A binder for this site on an M67 family metallopeptidase from Solirubrobacterales faces a mixed chemical problem. Helices present nonpolar side chains with charged ones alongside, while neighbouring loops offer backbone groups for hydrogen bonding. Covering nonpolar surface releases water, but any polar group buried in the process needs a new partner.

The target sequence: MSRQLLDDIVEHARAEAPKECCGLIATRDGEVVSVHRARNAANSALKYVMDPMEQYKLQEAIDDAGLDLGAIYHSHTRSDPVPSQTDINLARLGDSDQPAFPGTLYLIVGVKSDEDDLRLWSIVGNDVQQVGLLVTE

The starting design, a 72-residue minibinder: MKITLKEAKEIAKEQNANFFQVGNIAHVVKDDEVEVYQLEDVDDDFDYDSLSDDKKELFAKLAFQFAKGILQ

In silico complex, binder last:
Amino acid sequence: MSRQLLDDIVEHARAEAPKECCGLIATRDGEVVSVHRARNAANSALKYVMDPMEQYKLQEAIDDAGLDLGAIYHSHTRSDPVPSQTDINLARLGDSDQPAFPGTLYLIVGVKSDEDDLRLWSIVGNDVQQVGLLVTE
Amino acid sequence: MKITLKEAKEIAKEQNANFFQVGNIAHVVKDDEVEVYQLEDVDDDFDYDSLSDDKKELFAKLAFQFAKGILQ
């Protein structure tokens, strides 16, 4: 992920604080191409929920561009960027162990301090694993 | 299937289900199931009924995840 795209995500998170922000990350062959900001319909510092009409349109735009939904991002304003149980539950399709978005990763943006802390996660059922995040200049 | 907003709310009430509306789309949510209805008496640009089956399935999944997120 380029430094500029990372900075755009952090700017979004800080502009919305103390409320959580969210959005979509489009990739091509695992490389980040674009960032798509979304509105947190929960309007909350404790969770995020994306409006289904907005998310549908953003996912369609990503698909029409020939890109993949590489990651979904949201921010944590008072905690470390580690998936909460709420985050893990949202990653499931219903109450199943199947992912709601197969192959999609989760980027959590920690902005509780002046130092930015971004961590990338694979969440499949209860299997939560941190994934390496490469930032390029 | 198109129905009125009043009919959609009555369906939710009869099933003891949660009701959510996004534009001209009503979502009736009970347990792990979501029923999606396009509202004939609400004017909106989105034409759910004209979507291909794959896109209807995507939207229904997003509506289900939204309802789950609001409720938890």

All structures and outcomes here come from computation, not from measured binding. Each mutant is built on, and compared with, the best design so far, the incumbent. Binder residues are spelled out in full; three-letter names belong to the target.

The first mutant swaps phenylalanine 46 to methionine, leucine 51 to phenylalanine and lysine 61 to methionine. The first two are loop residues resting on Tyr56, with phenylalanine also on Met53; the lysine lies against Leu93 and Phe101 and hydrogen-bonds to the Ala100 backbone. The predicted outcome is a decline in binding. No reliable pose emerges, though methionine could not supply the lysine's bond.

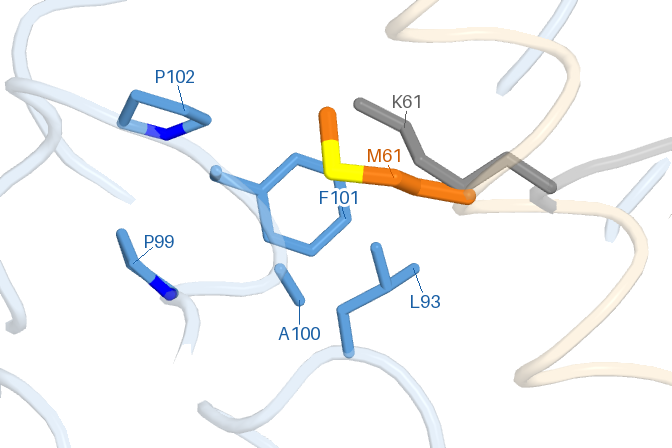
Lysine 61 to methionine near Leu93, Ala100 and Phe101, with the old side chain gray, the new orange and the target blue. The close-ups each come from a single predicted structure, whose polar contacts are dashed; the text goes by what most predictions agree on, which may be fewer bonds.

The second helix takes lysine 55 to phenylalanine, alanine 63 to leucine and phenylalanine 64 to glycine. The originals respectively pair with Glu60 while touching Tyr56, graze Pro52 and cover Gly94. This mutant is predicted to bind far worse. Its placement is uncertain; a forfeited salt bridge and a helix-loosening glycine are both plausible causes.

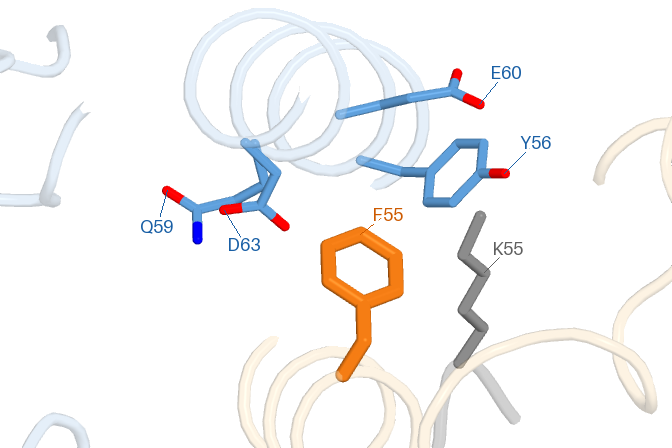
Lysine 55 to phenylalanine beside Tyr56 and Glu60.

Glutamine 15 to glutamate and aspartate 49 to glutamate alter positions without lasting target contact, while aspartate 32 to asparagine alters a loop charge near Asp95. When these enter the incumbent, predicted binding improves, and all are kept. Asparagine hydrogen-bonds to Asp95, although valine 22 leaves Pro52. Relief of like-charge repulsion may help, but no swap is tested alone.

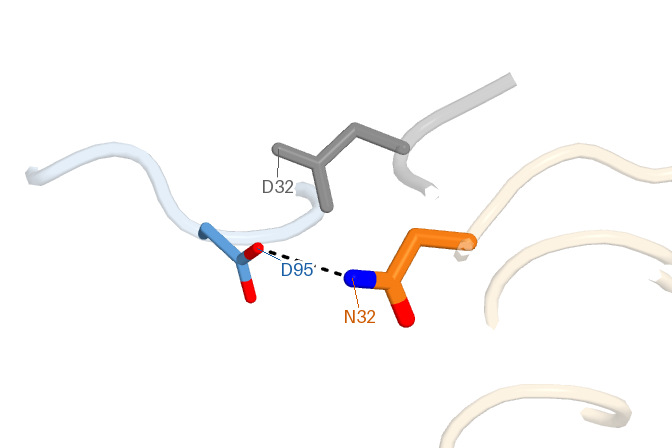
Aspartate 32 to asparagine beside Asp95.

Asparagine 24 to tryptophan enlarges a residue that skims Met53. It comes with lysine 68 to tyrosine, where the lysine bonds to the backbone of Asn89, Arg92 and Gly94. The modelled hold loosens. The pose is unresolved, but a phenol probably cannot replace an ammonium group donating to several carbonyls.

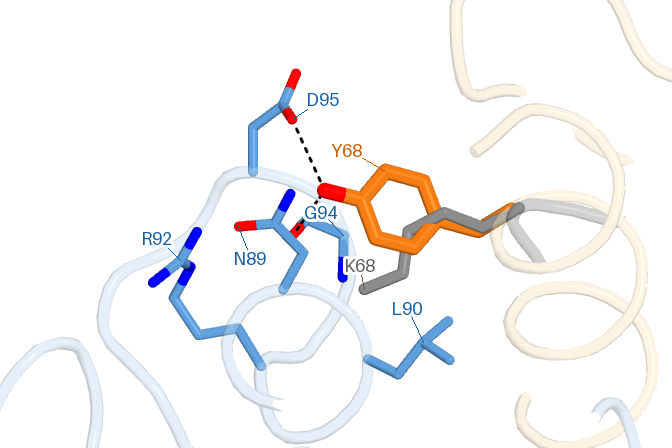
Lysine 68 to tyrosine near Asn89, Leu90, Arg92 and Gly94.

Next come glycine 23 to isoleucine, at a position free of steady contact; asparagine 32 to aspartate, at the Asp95 hydrogen bond; and phenylalanine 66 to tyrosine, on Val49, Asp51 and Pro52. The predicted outcome is essentially no change, and the incumbent stays. Isoleucine reaches Met53, tyrosine keeps the ring's contacts, glutamine 72 bonds to Asn89, and the like charges meet again. Gains may offset a loss, or each effect may be small.

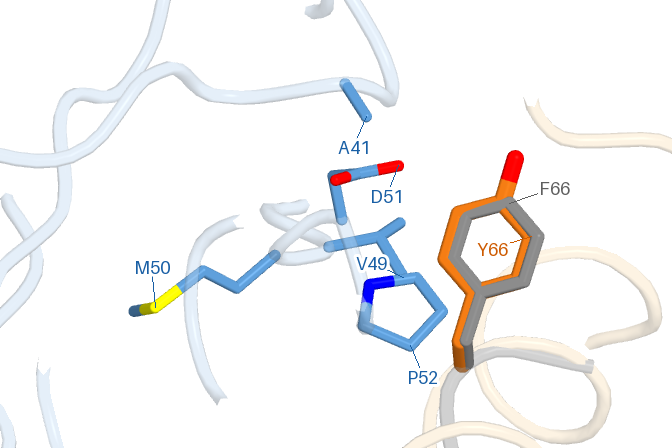
Phenylalanine 66 to tyrosine against Val49, Asp51 and Pro52.

Lysine 55 to tyrosine, phenylalanine 59 to leucine and lysine 68 to methionine replace the partner of Glu60, a ring on Pro52, Met53 and Tyr56, and the donor to the target backbone around Arg92. The mutant is expected to bind far worse. No dependable complex is modelled, perhaps because neither lysine's charged interactions can survive.

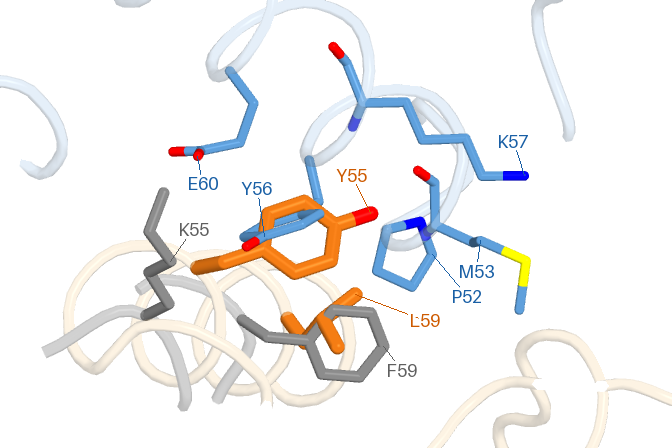
Lysine 55 to tyrosine and phenylalanine 59 to leucine, overlaid on the earlier pose near Pro52, Met53, Tyr56 and Glu60.

Isoleucine 25 to phenylalanine changes a strand residue on Met53, and phenylalanine 66 to tryptophan changes the ring over Val49, Asp51 and Pro52. With both introduced, predicted binding is greatly weakened. The binder finds no settled position; the larger side chains may crowd surfaces that already fit.

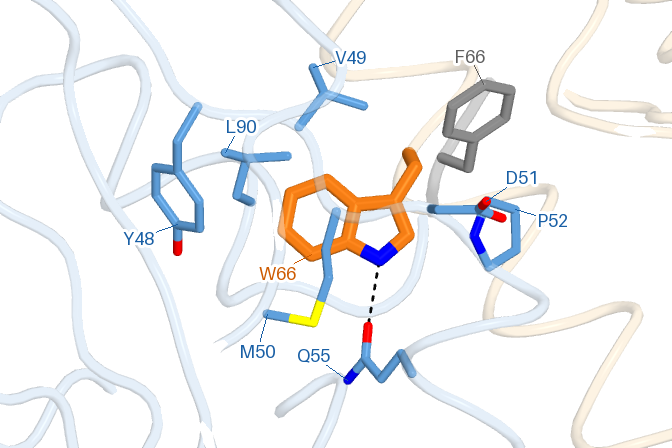
Phenylalanine 66 to tryptophan near Val49, Asp51 and Pro52.

Lysine 61 to valine alters the contact with Leu93, Ala100 and Phe101. Glutamine 72 to leucine alters the terminal residue, which touches Thr86 and Leu90 and bonds through its backbone to Lys47. The computed hold loosens. Valine retains only Leu93, leucine only Leu90, and glutamine 65 loses its bond to Gly94. This edge seems to need reach and polar groups.

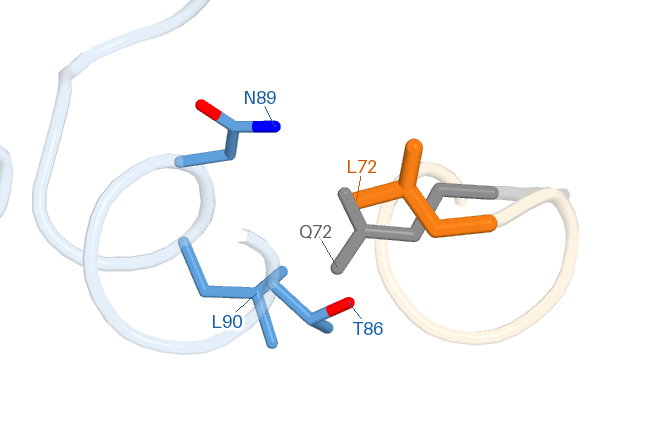
Glutamine 72 to leucine near Thr86, Asn89 and Leu90.

Leucine 62, nestled among Pro52, Gln55, Tyr56 and Phe101, goes to glutamate, alongside phenylalanine 66 to leucine over Val49 and Pro52. The predicted outcome is a steep decline. There is no trustworthy pose, but burying a carboxylate in such nonpolar surroundings would be costly.

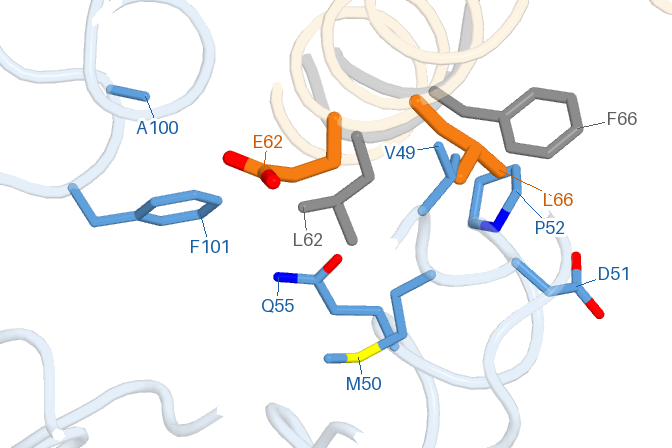
Leucine 62 to glutamate and phenylalanine 66 to leucine, overlaid on the earlier pose near Val49, Pro52, Gln55 and Phe101.

Histidine 27 to isoleucine replaces a strand residue lying on Pro52, and aspartate 44 to glycine a loop residue with no regular target contact. This mutant is predicted to bind far better and becomes the incumbent. Isoleucine only brushes Pro52, but valine 22 returns to it, and asparagine 32 shifts its bond to the Asp95 backbone. These modest changes hardly explain the gain. Isoleucine may favor the strand, or glycine ease the loop; their effects are not separated.

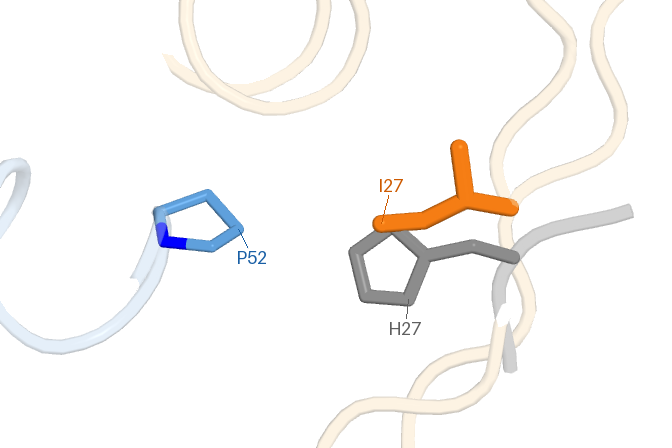
Histidine 27 to isoleucine beside Pro52.

Asparagine 32 to lysine, phenylalanine 46 to valine and alanine 63 to glycine affect the bond to Asp95, the cover on Met53 and Tyr56, and a glancing contact with Pro52. Once they are introduced, predicted binding is much weakened. Lysine touches Asp95 without bonding, valine misses Tyr56, isoleucine 25 leaves Met53 and phenylalanine 59 leaves Pro52. Thinner nonpolar packing is a likely contributor.

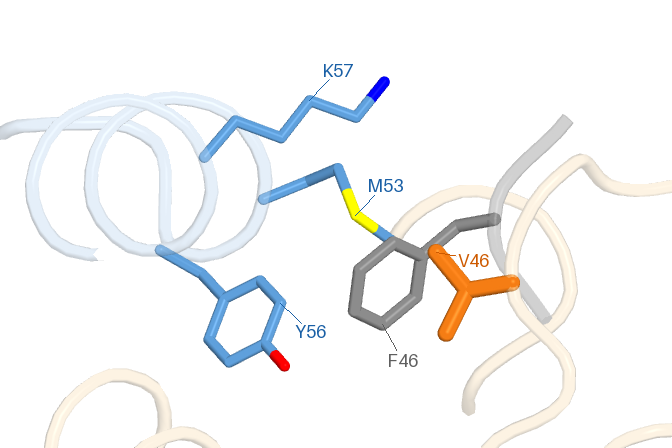
Phenylalanine 46 to valine near Met53 and Tyr56.

Another mutant combines asparagine 32 to methionine, leucine 51 to valine and lysine 61 to arginine, whose originals meet Asp95, Tyr56 and the Leu93, Ala100 and Phe101 cluster respectively. The modelled hold slackens. Methionine touches Gly94 and Asp95 without a hydrogen bond, valine scarcely reaches Tyr56, and arginine keeps the Ala100 bond but loses Phe101. Small losses probably add up.

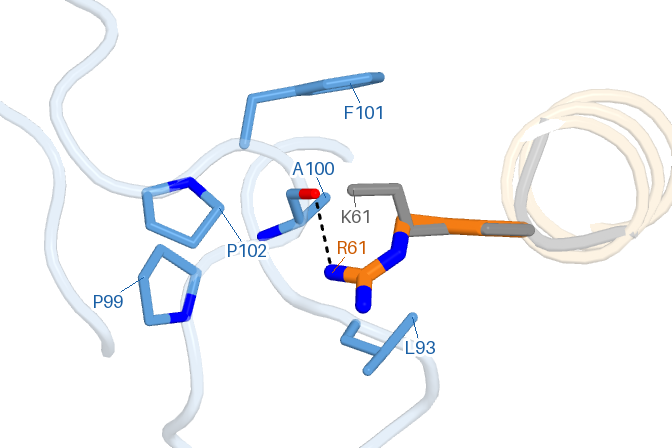
Lysine 61 to arginine near Leu93, Ala100 and Phe101.

Isoleucine 25 to methionine, leucine 62 to isoleucine and alanine 63 to isoleucine reshape the contact with Met53, the one between Tyr56 and Phe101, and the light touch on Pro52. The predicted outcome is a large decline. Isoleucine 62 keeps its partners and isoleucine 63 meets Pro52, but methionine drifts from Met53, leucine 51 and lysine 55 leave Tyr56, and the Asp95 bond disappears. Beta-branched side chains may distort the helix or its seating.

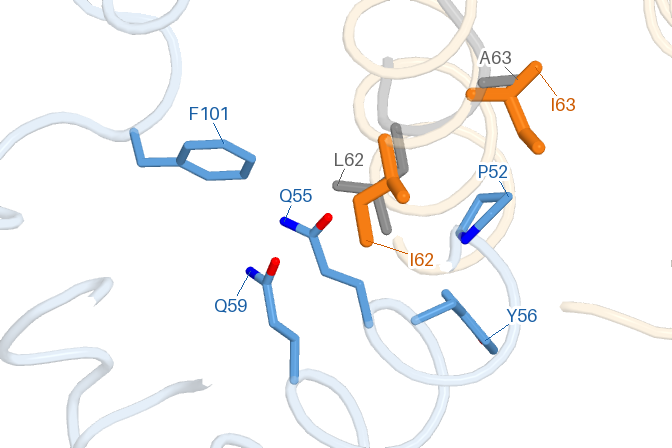
Leucine 62 to isoleucine and alanine 63 to isoleucine near Pro52, Tyr56 and Phe101.

Leucine 62 to serine and phenylalanine 66 to glutamine replace residues flanking Pro52, while glutamine 72 to histidine replaces one bonded to Lys47 and Thr86. The mutant is expected to bind much worse. Its pose is undetermined; polar side chains presumably cover the proline patch poorly.

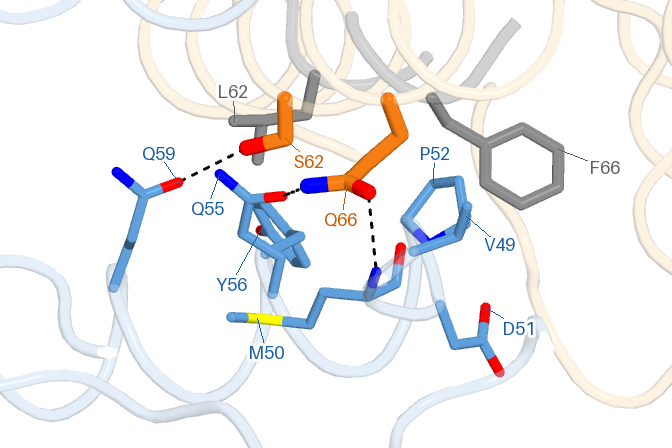
Leucine 62 to serine and phenylalanine 66 to glutamine near Val49, Pro52 and Tyr56.

Asparagine 32 to leucine alters the partner of Asp95; leucine 58 to tryptophan and leucine 62 to histidine alter residues on Tyr56, the latter also on Pro52. With these introduced, computed binding is sharply weakened. Leucine 32 makes no hydrogen bond. Tryptophan adds Gln55 and Gln59, but histidine loses Pro52 and Tyr56, and lysine 61 loses Ala100 and Phe101. Extra peripheral contact apparently cannot repay these losses.

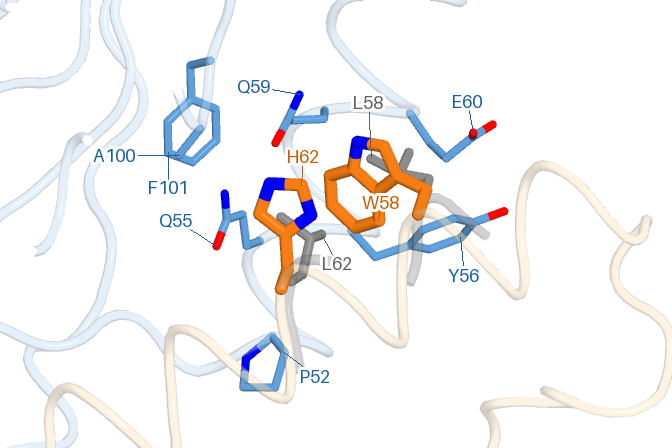
Leucine 58 to tryptophan and leucine 62 to histidine near Pro52, Gln55, Tyr56 and Gln59.

Phenylalanine 46 to isoleucine and leucine 51 to alanine shrink the loop residues on Tyr56, and lysine 61 to glutamine neutralizes the donor to Ala100. The predicted hold loosens greatly. Both loop positions withdraw from Tyr56, isoleucine 25 leaves Met53, and glutamine keeps the bond but misses Phe101. Uncovering the target's aromatic rings is the likely cost.

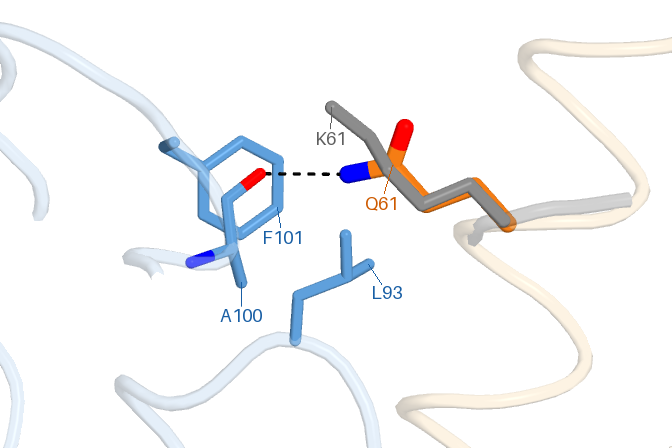
Lysine 61 to glutamine near Leu93, Ala100 and Phe101.

Isoleucine 27 to methionine, phenylalanine 59 to arginine and isoleucine 70 to valine change a faint contact with Pro52, the ring spanning Pro52, Met53 and Tyr56, and a residue on Val49 whose backbone bonds to Lys47. The predicted outcome is a severe decline. No pose is convincing; a charge on the nonpolar patch is one suspect.

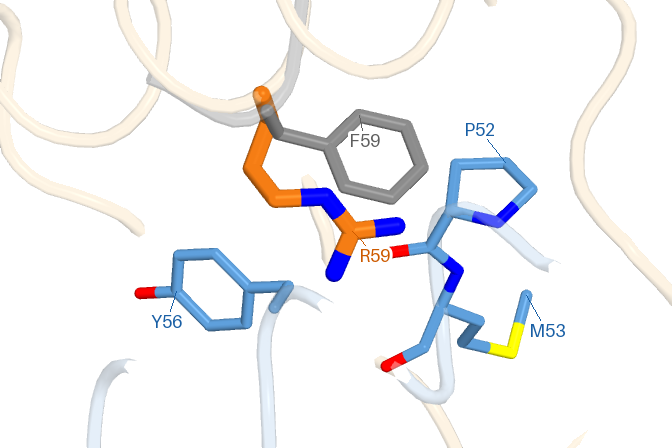
Phenylalanine 59 to arginine, overlaid on the earlier pose near Pro52, Met53 and Tyr56.

Phenylalanine 46 to methionine and leucine 51 to glutamine, both at Tyr56, accompany phenylalanine 66 to methionine at Val49 and Pro52. This mutant is predicted to bind far worse. The model cannot place it securely, and flexible chains may substitute poorly for flat, rigid rings.

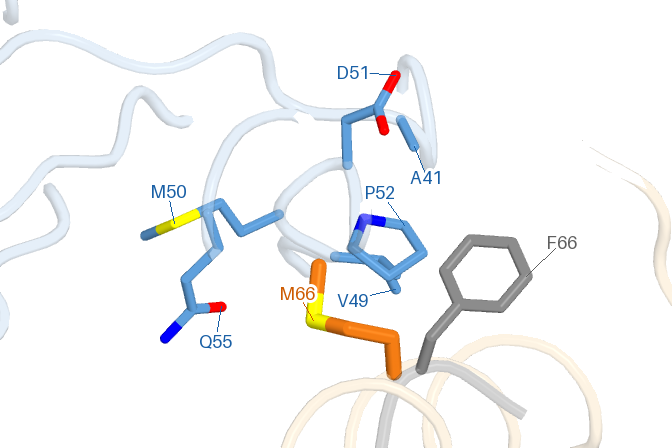
Phenylalanine 66 to methionine near Val49, Asp51 and Pro52.

Phenylalanine 59 to leucine and leucine 62 to alanine trim neighbours that share Pro52 and Tyr56. When they enter the incumbent, modelled binding is greatly weakened. Leucine 59 loses Met53, and alanine loses Tyr56 and Phe101. Leucine 58 gains Gln59 and glutamine 65 gains Phe101, but the glutamine's bonds to Arg92 and Gly94 vanish. An underfilled centre may unsettle the polar edge.

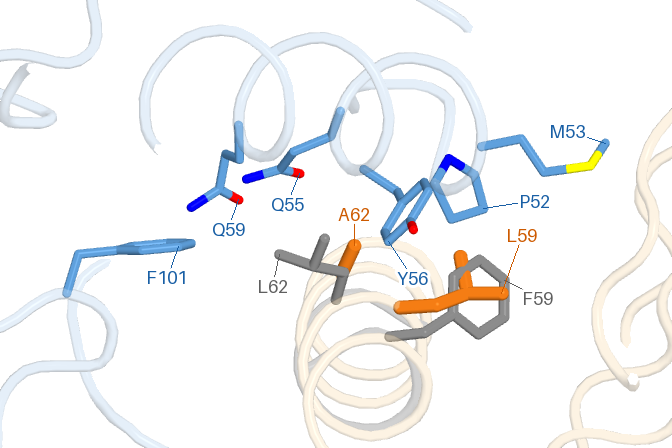
Phenylalanine 59 to leucine and leucine 62 to alanine near Pro52, Met53, Tyr56 and Phe101.

The best design is therefore the tenth mutant, predicted to bind far better than the start and with a confidently modelled interface. It carries glutamine 15 to glutamate, histidine 27 to isoleucine, aspartate 32 to asparagine, aspartate 44 to glycine and aspartate 49 to glutamate.

Its sequence: MKITLKEAKEIAKEENANFFQVGNIAIVVKDNEVEVYQLEDVDGDFDYESLSDDKKELFAKLAFQFAKGILQ

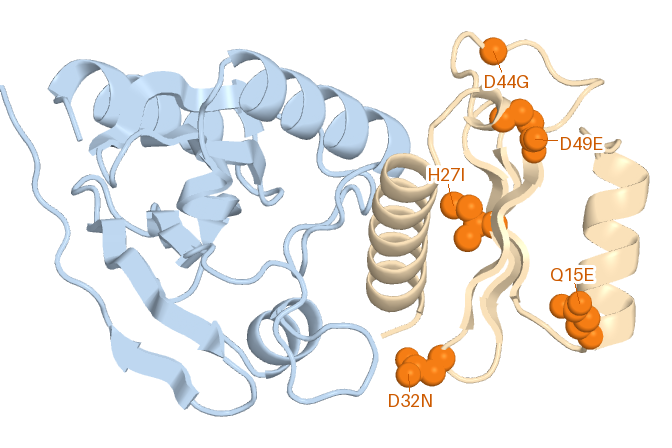
The final complex, with the target pale blue, the binder pale orange and side chains differing from the start as orange spheres.

The predictions favor a closely fitted nonpolar centre on the target's Val49, Pro52, Met53, Tyr56 and Phe101. The binder supplies it with phenylalanines 46, 59 and 66, leucines 51, 58 and 62, and isoleucine 25; tyrosine appears tolerable at 66. Around this centre they favor long polar side chains: lysine 55 for Glu60, lysine 61 for the Ala100 backbone, glutamine 65 and lysine 68 for the backbone from Asn89 to Gly94, and glutamine 72 at Thr86. Neutral asparagine 32 suits Asp95, and isoleucine 27 with glycine 44 is favored as a pair. They disfavor shrinking, charging or overfilling the centre, and trading the rim's hydrogen-bond donors for nonpolar groups. Because the swaps came in groups, these preferences are firmer for regions than for single positions.